The starting design was an 89-residue minibinder set against the helices and strands of a NIPSNAP domain-containing protein from Alteromonadaceae.

Target sequence: MKTFITKPSVLICLLSLLSFNTLAADERVFKNGDYWEVSSITVVDGQWLNYAKHLSTKWRDSQEFAKSKGWINGYKVIINQYPRDGEPDMYLITMFETMATKAQDDERYKAYMQWSKSTIAKLEESSGERVVMRHLSGNALMREVTFR

Starting binder: EESEEERRERAKARRRQLRPLFDDDDDEDDDELEAFLSQFPYEILDKLGDMVDEGDKASAKVIIRRAKRLRDSGSPAYSPLRLAMILDA

Modelled complex:
Amino acid sequence: MKTFITKPSVLICLLSLLSFNTLAADERVFKNGDYWEVSSITVVDGQWLNYAKHLSTKWRDSQEFAKSKGWINGYKVIINQYPRDGEPDMYLITMFETMATKAQDDERYKAYMQWSKSTIAKLEESSGERVVMRHLSGNALMREVTFR
Amino acid sequence: EESEEERRERAKARRRQLRPLFDDDDDEDDDELEAFLSQFPYEILDKLGDMVDEGDKASAKVIIRRAKRLRDSGSPAYSPLRLAMILDA
Repeated sequence: MKTFITKPSVLICLLSLLSFNTLAADERVFKNGDYWEVSSITVVDGQWLNYAKHLSTKWRDSQEFAKSKGWINGYKVIINQYPRDGEPDMYLITMFETMATKAQDDERYKAYMQWSKSTIAKLEESSGERVVMRHLSGNALMREVTFR
Repeated sequence: EESEEERRERAKARRRQLRPLFDDDDDEDDDELEAFLSQFPYEILDKLGDMVDEGDKASAKVIIRRAKRLRDSGSPAYSPLRLAMILDA
């Protein structure tokens, strides 16, 4: 067997690569926005006021701390107005632009735990706020998209 | 102040407390679960154990399952920070 011919195969592959890049870029409908971490909450009967107070104080303070550090862009509380069977009562949403690296997460974790101990845990220790107010019925990582 | 040995022993006790949450799962390997739980920071084990102490086993199970799915898939979304903040919600 003689003759080694490689040039036509190389040219065909190169042309194919160029064609793919152009077509793929033109067909995207969405652009990516923030990540949304969504916690699904079922509130214990009789605990709605207690849980709302927790959200307006300790939970909101923790979200504002994270926002002040630039770890998140924002947060929302969304009430499921007419829950159907198996649906949560509310959703807690934290929004952030990028995933932290491992090193960033380790540093941020330490800062959060120190802040929480000096701010939240000490208040809870002195107040005796140990009643179960809710169940975490789910948690999902989502990503907002917008139209190009 | 708690010594490192005392923290390690409490972490072992928390893992013993958490493993039975999955006894009814036919596809859960006890050795694999123990190895996974041993990767958690001590404070995360404490928060999960406190949740169980308060009678909220279902929430603890949901969080552990989510964390394990993220870790097993190699997802960059696995995060001790996010776990701590979810547990404090």

All structures and outcomes came from computational prediction of the interface, not from measurement.

Binder helix 5 lay at the centre of the site, with L81, A84 and M85 gathered around target Y109 and Y112. Binder P41 and helix 3 residues E43 and I44 also met Y109, while helix 4 ran along the target strand bearing L136 and N139. Each design made one replacement in the template, meaning the best design so far.

## Design 1: I44->K

I44->K, in binder helix 3, ranked far lower than the template. The isoleucine had rested against target Y109, and with lysine the binder could not be placed reliably. A charged group was probably a poor substitute for a nonpolar surface beside that ring.

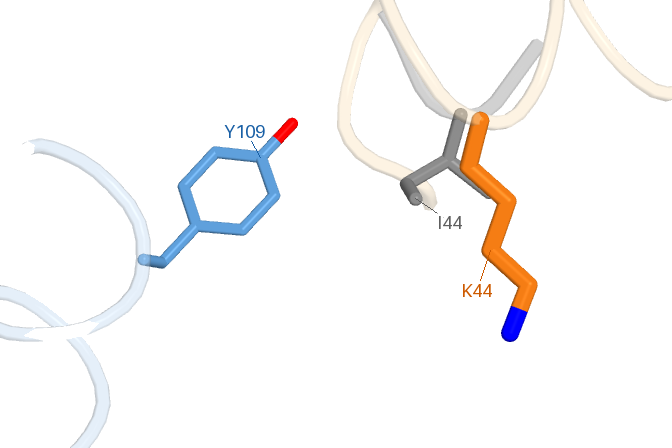
I44->K overlaid on the template's pose near target Y109, with the old side chain gray, the new one orange and the target's residues blue. These views use one predicted model apiece and draw its polar contacts as dashes; some don't hold up in repeat predictions, and the text doesn't count them.

## Design 2: S79->Y

The predicted effect of S79->Y, in the loop before binder helix 5, was strongly negative. Serine had hydrogen-bonded to target D105, whereas the variant gave no dependable complex. Tyrosine also carries a hydroxyl, but its ring presumably held that group too far out to serve.

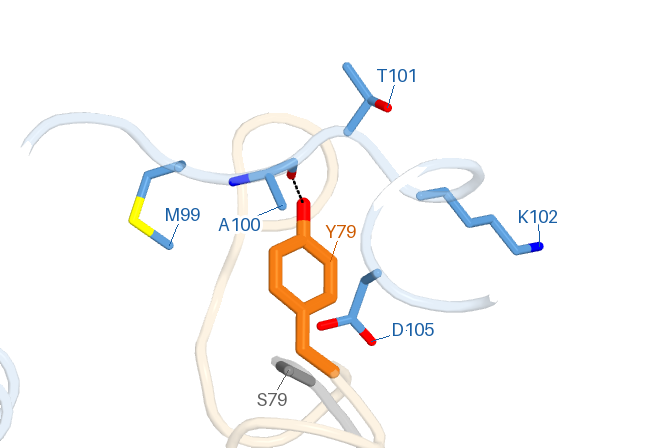
S79->Y beside target M99, K102 and D105.

## Design 3: R66->M

In binder helix 4, R66->M was predicted to diminish binding sharply. Arginine had both lain against and hydrogen-bonded to target N139. Methionine keeps much of the length but lacks the polar tip, which may explain why the binder's placement became uncertain.

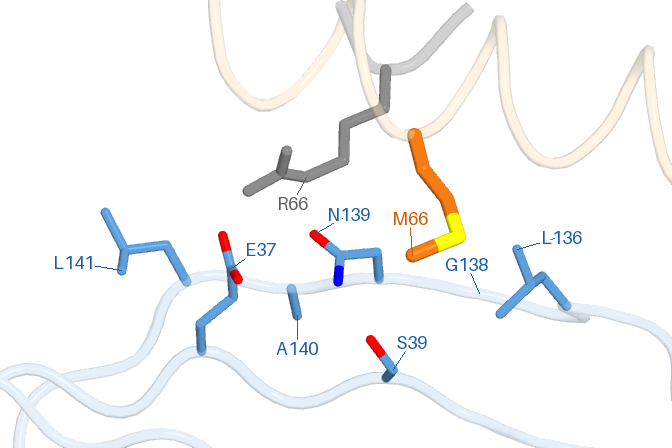
R66->M overlaid on the template's pose near target E37, L136 and N139.

## Design 4: A84->M

A84->M, in binder helix 5, ranked higher and became the template. Methionine kept alanine's contacts with target Y109 and Y112 and extended to M113, suggesting that a flexible nonpolar chain filled spare room along the target helix. Binder L81 gained a backbone hydrogen bond to target D105, and binder I86 reached target L136. Meanwhile, binder K47 and P80 eased away from target M113 and Y109, respectively.

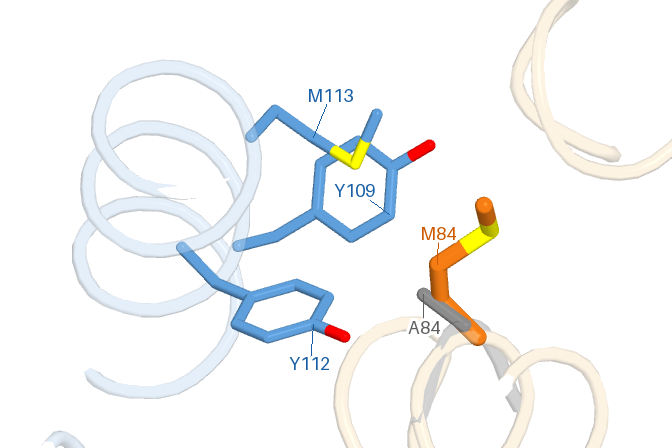
A84->M among target Y109, Y112 and M113.

## Design 5: E43->H

The helix 3 replacement E43->H had a strongly negative predicted effect. Glutamate had hydrogen-bonded to target Y109 and leaned on M113. No trustworthy arrangement emerged with histidine, whose largely neutral ring may have been unable to stand in for the carboxylate.

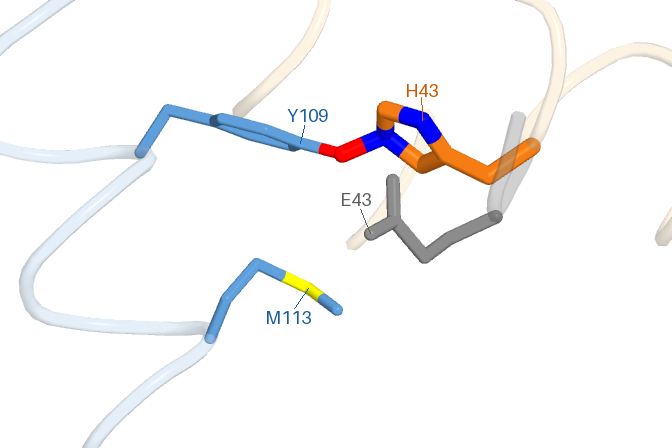
E43->H near target Y109 and M113.

## Design 6: S79->R

With S79->R in the binder loop, the design ranked lower. Arginine lay against target K102 and D105 but, despite its charge, formed no salt bridge to replace serine's hydrogen bond to D105. Binder I44 also left target Y109. New contacts from binder V62, P76 and P80 apparently did not make up for these losses.

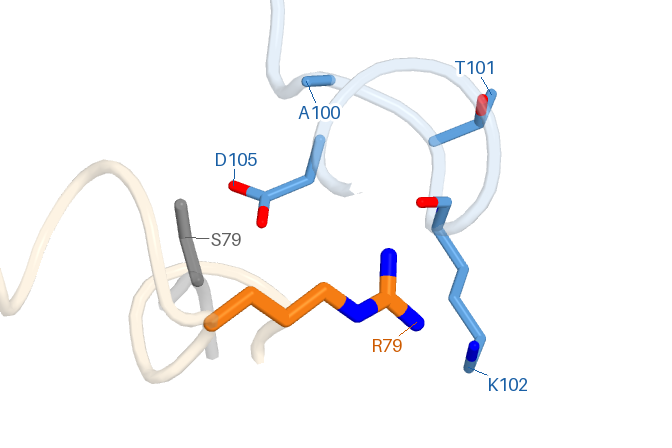
S79->R beside target K102 and D105.

## Design 7: E43->L

E43->L, in helix 3, was predicted to diminish binding. Leucine preserved the contact with target M113 but could not hydrogen-bond to Y109, suggesting that nonpolar contact alone was insufficient here. Binder I44 also lost target Y109, and binder R66 lost its bond to the backbone of target N139, although binder V62 and P80 gained contacts.

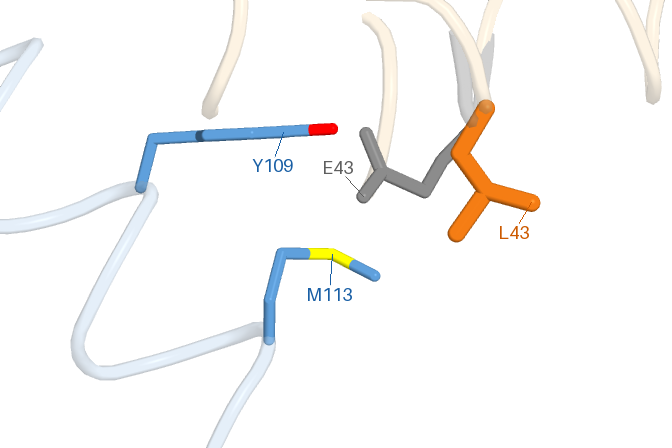
E43->L near target Y109 and M113.

## Design 8: E43->Y

E43->Y ranked far below the template. The new ring met target Y109, but the hydrogen bond and the M113 contact were gone. Binder P41 and I44 parted from Y109, and binder A77 from target M99, while binder V62 reached target G138. Together, the replacements at position 43 suggested that the carboxylate mattered and that rings were especially disruptive.

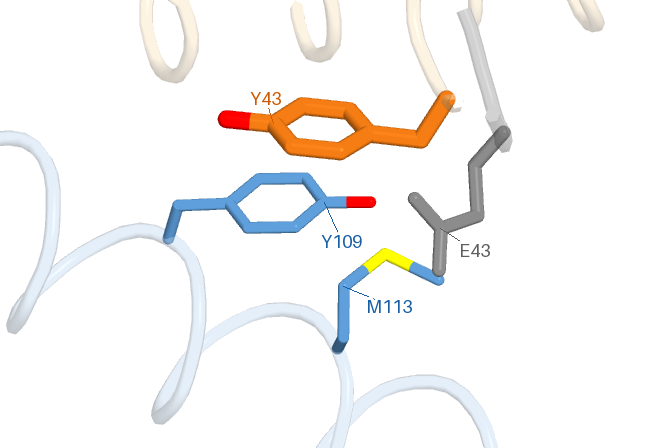
E43->Y alongside target Y109 and M113.

## Design 9: P80->H

P80->H, at the start of binder helix 5, was predicted to boost binding and joined M84 in the template. Proline had only grazed target D105 and Y109. Histidine settled against Y109 and made a backbone hydrogen bond to D105, so it plausibly contributed both a flat ring and the backbone NH that proline lacks. Binder P76 also reached target M99, while binder I86 lost target L136.

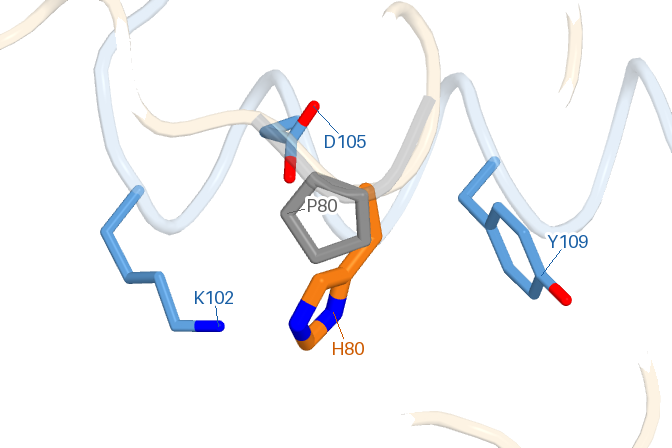
P80->H near target K102, D105 and Y109.

## Design 10: I63->V

The predicted effect of I63->V, in binder helix 4, was about neutral, and the template kept I63. The shorter valine only brushed target L136, where isoleucine had made fuller contact. Binder V62 and I86 picked up target G138 and L136, respectively, perhaps compensating.

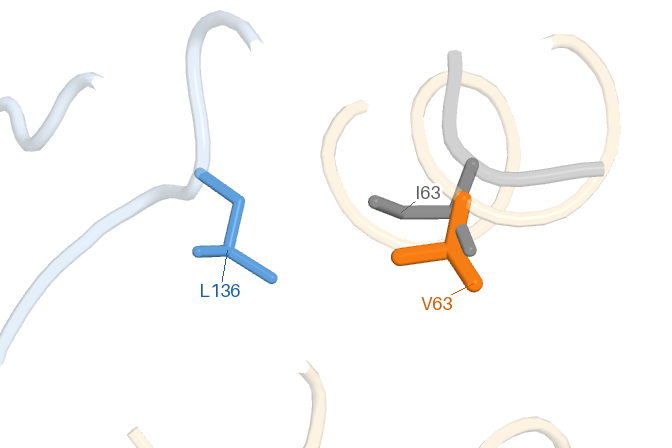
I63->V beside target L136.

## Design 11: E54->A

E54->A, in binder helix 3, left the ranking essentially unchanged and was not retained. Alanine gave up most of glutamate's contact with target V132, and binder I86 slipped off target N139. Neither contact seemed to contribute much.

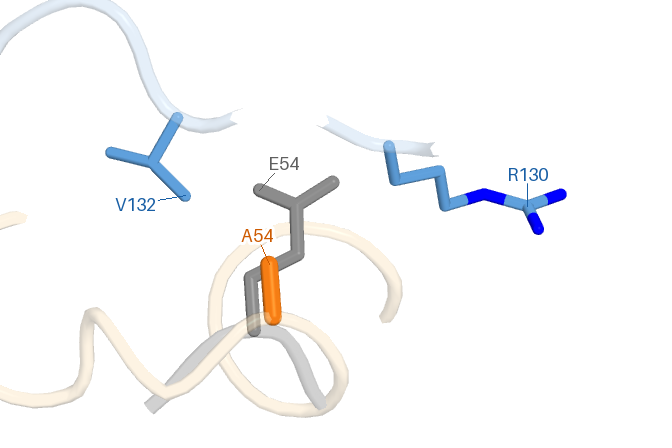
E54->A near target R130 and V132.

## Design 12: D23->E

The loop replacement D23->E ranked about level with the template, which stayed as it was. Neither acidic side chain had a lasting contact with the target, so the extra length probably had little to act on.

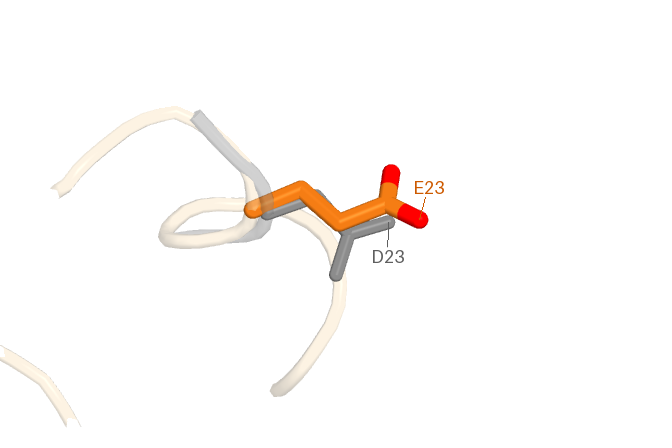
D23->E, with no target residue close enough to be drawn.

## Design 13: A77->K

A77->K, in the loop before helix 5, was predicted to diminish binding greatly. Lysine kept alanine's contact with target M99 and added L141, but binder P76 lost M99 and binder R82 lost target T94. Fitting a long, charged chain into nonpolar surroundings may have cost more than the added contact returned.

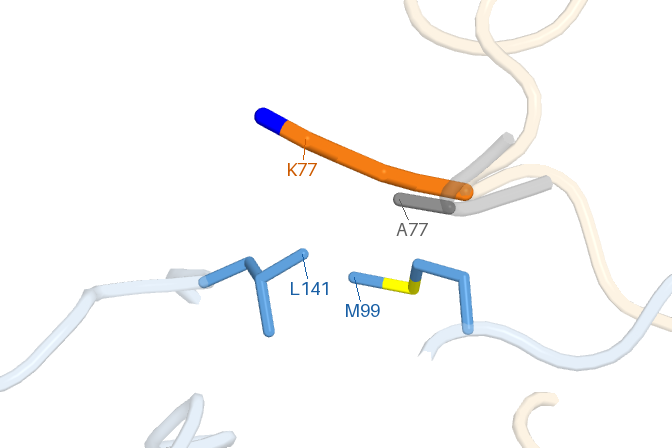
A77->K beside target M99 and L141.

## Design 14: M85->I

For M85->I, in binder helix 5, the predicted effect was negative. Methionine had spanned target S62 and Y112, whereas isoleucine touched only Y112. Both are nonpolar, so the reach of the unbranched chain was probably the difference.

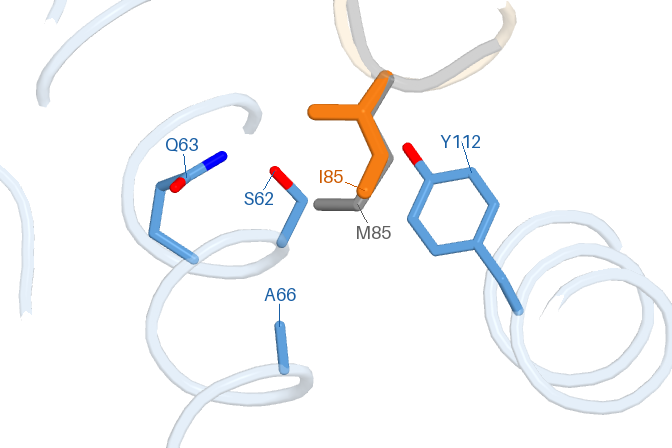
M85->I among target S62, Q63, A66 and Y112.

## Design 15: D56->Q

D56->Q, in the loop between binder helices 3 and 4, made little predicted difference and was not carried forward. Glutamine lost aspartate's hydrogen bond to target H135 but stayed against that residue and also reached V132, in what looked like an even trade.

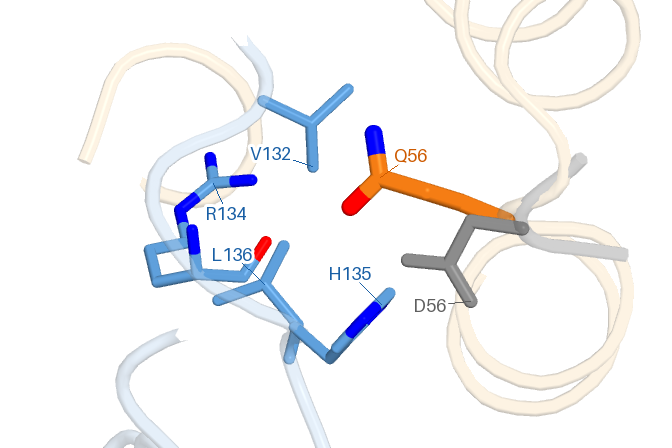
D56->Q near target V132 and H135.

## Design 16: H80->I

At the start of helix 5, H80->I ranked much lower. Histidine had engaged target Y109 with its ring and D105 through the backbone, but isoleucine left the binder without a reliable placement. Isoleucine also has a backbone NH, so merely removing proline seemed insufficient. Its branched shape may have fitted poorly here.

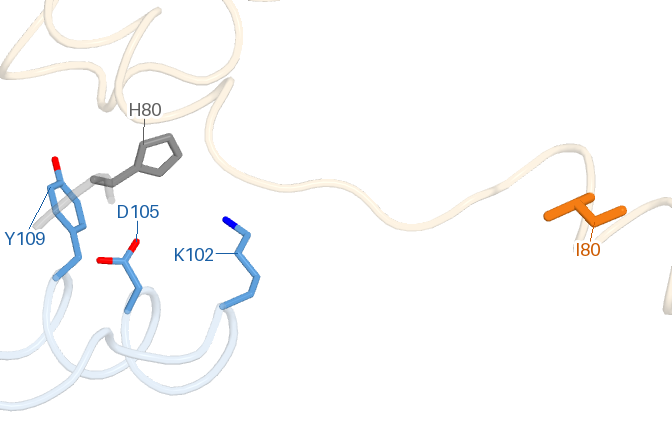
H80->I overlaid on the template's pose near target K102, D105 and Y109.

## Design 17: I44->A

A large negative effect was predicted for I44->A in helix 3. Alanine fell short of target Y109 and found no other steady partner. Binder R82 no longer lay against target E37, although binder I86 regained target L136. Taken with the lysine result, this pointed to a need for nonpolar bulk at position 44.

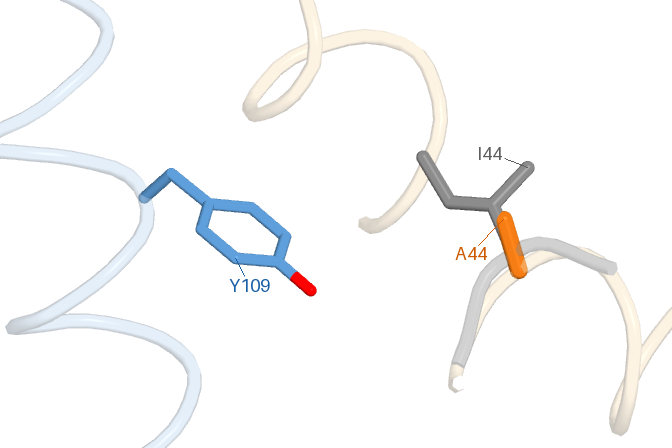
I44->A beside target Y109.

## Design 18: L87->D

L87->D, near the end of binder helix 5, was predicted to diminish binding severely. Leucine had made a backbone hydrogen bond to target R134, and the variant could not be positioned with confidence. Aspartate could in principle make the same bond, so that contact did not explain the result. A charge in place of nonpolar bulk may have unsettled the helix or its surroundings.

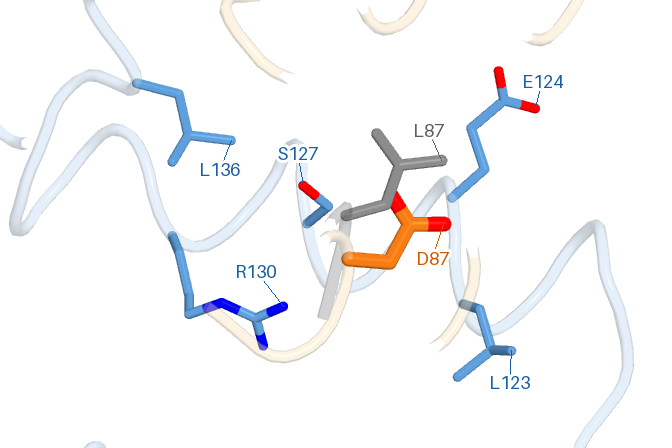
L87->D near target L123, S127, R130 and L136.

## The resulting binder

The best overall was design 9, which carried A84->M and P80->H. It ranked far higher than the starting design, and its interface was predicted with confidence.

Final binder: EESEEERRERAKARRRQLRPLFDDDDDEDDDELEAFLSQFPYEILDKLGDMVDEGDKASAKVIIRRAKRLRDSGSPAYSHLRLMMILDA

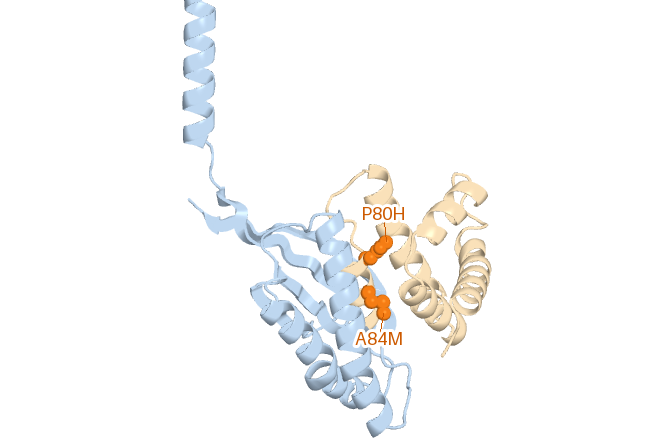
The whole final complex, with the target pale blue, the binder pale orange and the side chains from A84->M and P80->H as orange spheres.

## What this target wanted from a binder

The predictions favored close, largely nonpolar coverage of the target helix bearing Y109, Y112 and M113. On the binder, that meant a bulky hydrophobe at I44, long flexible chains at M84 and M85, and a histidine ring at H80. They also favored particular polar side chains around that patch: binder E43 for target Y109, the small S79 for target D105, and R66 for target N139. Binder L81, the salt bridge from R82 to target E37, and the hydrogen bonds of binder D88 and A89 were present in both the starting and final models, but those residues were never replaced.

Binder positions 23, 54, 56 and 63 each tolerated the one replacement tried, without clear gain. The predictions disfavored lysine at 44 or 77, aspartate at 87, alanine at 44, isoleucine at 80 or 85, large side chains at 79, and leucine or a ring at 43. Added reach was favored at 84, where it extended existing nonpolar contacts, but not at 77 or 79, where it brought charge to a nonpolar patch or displaced a hydrogen bond.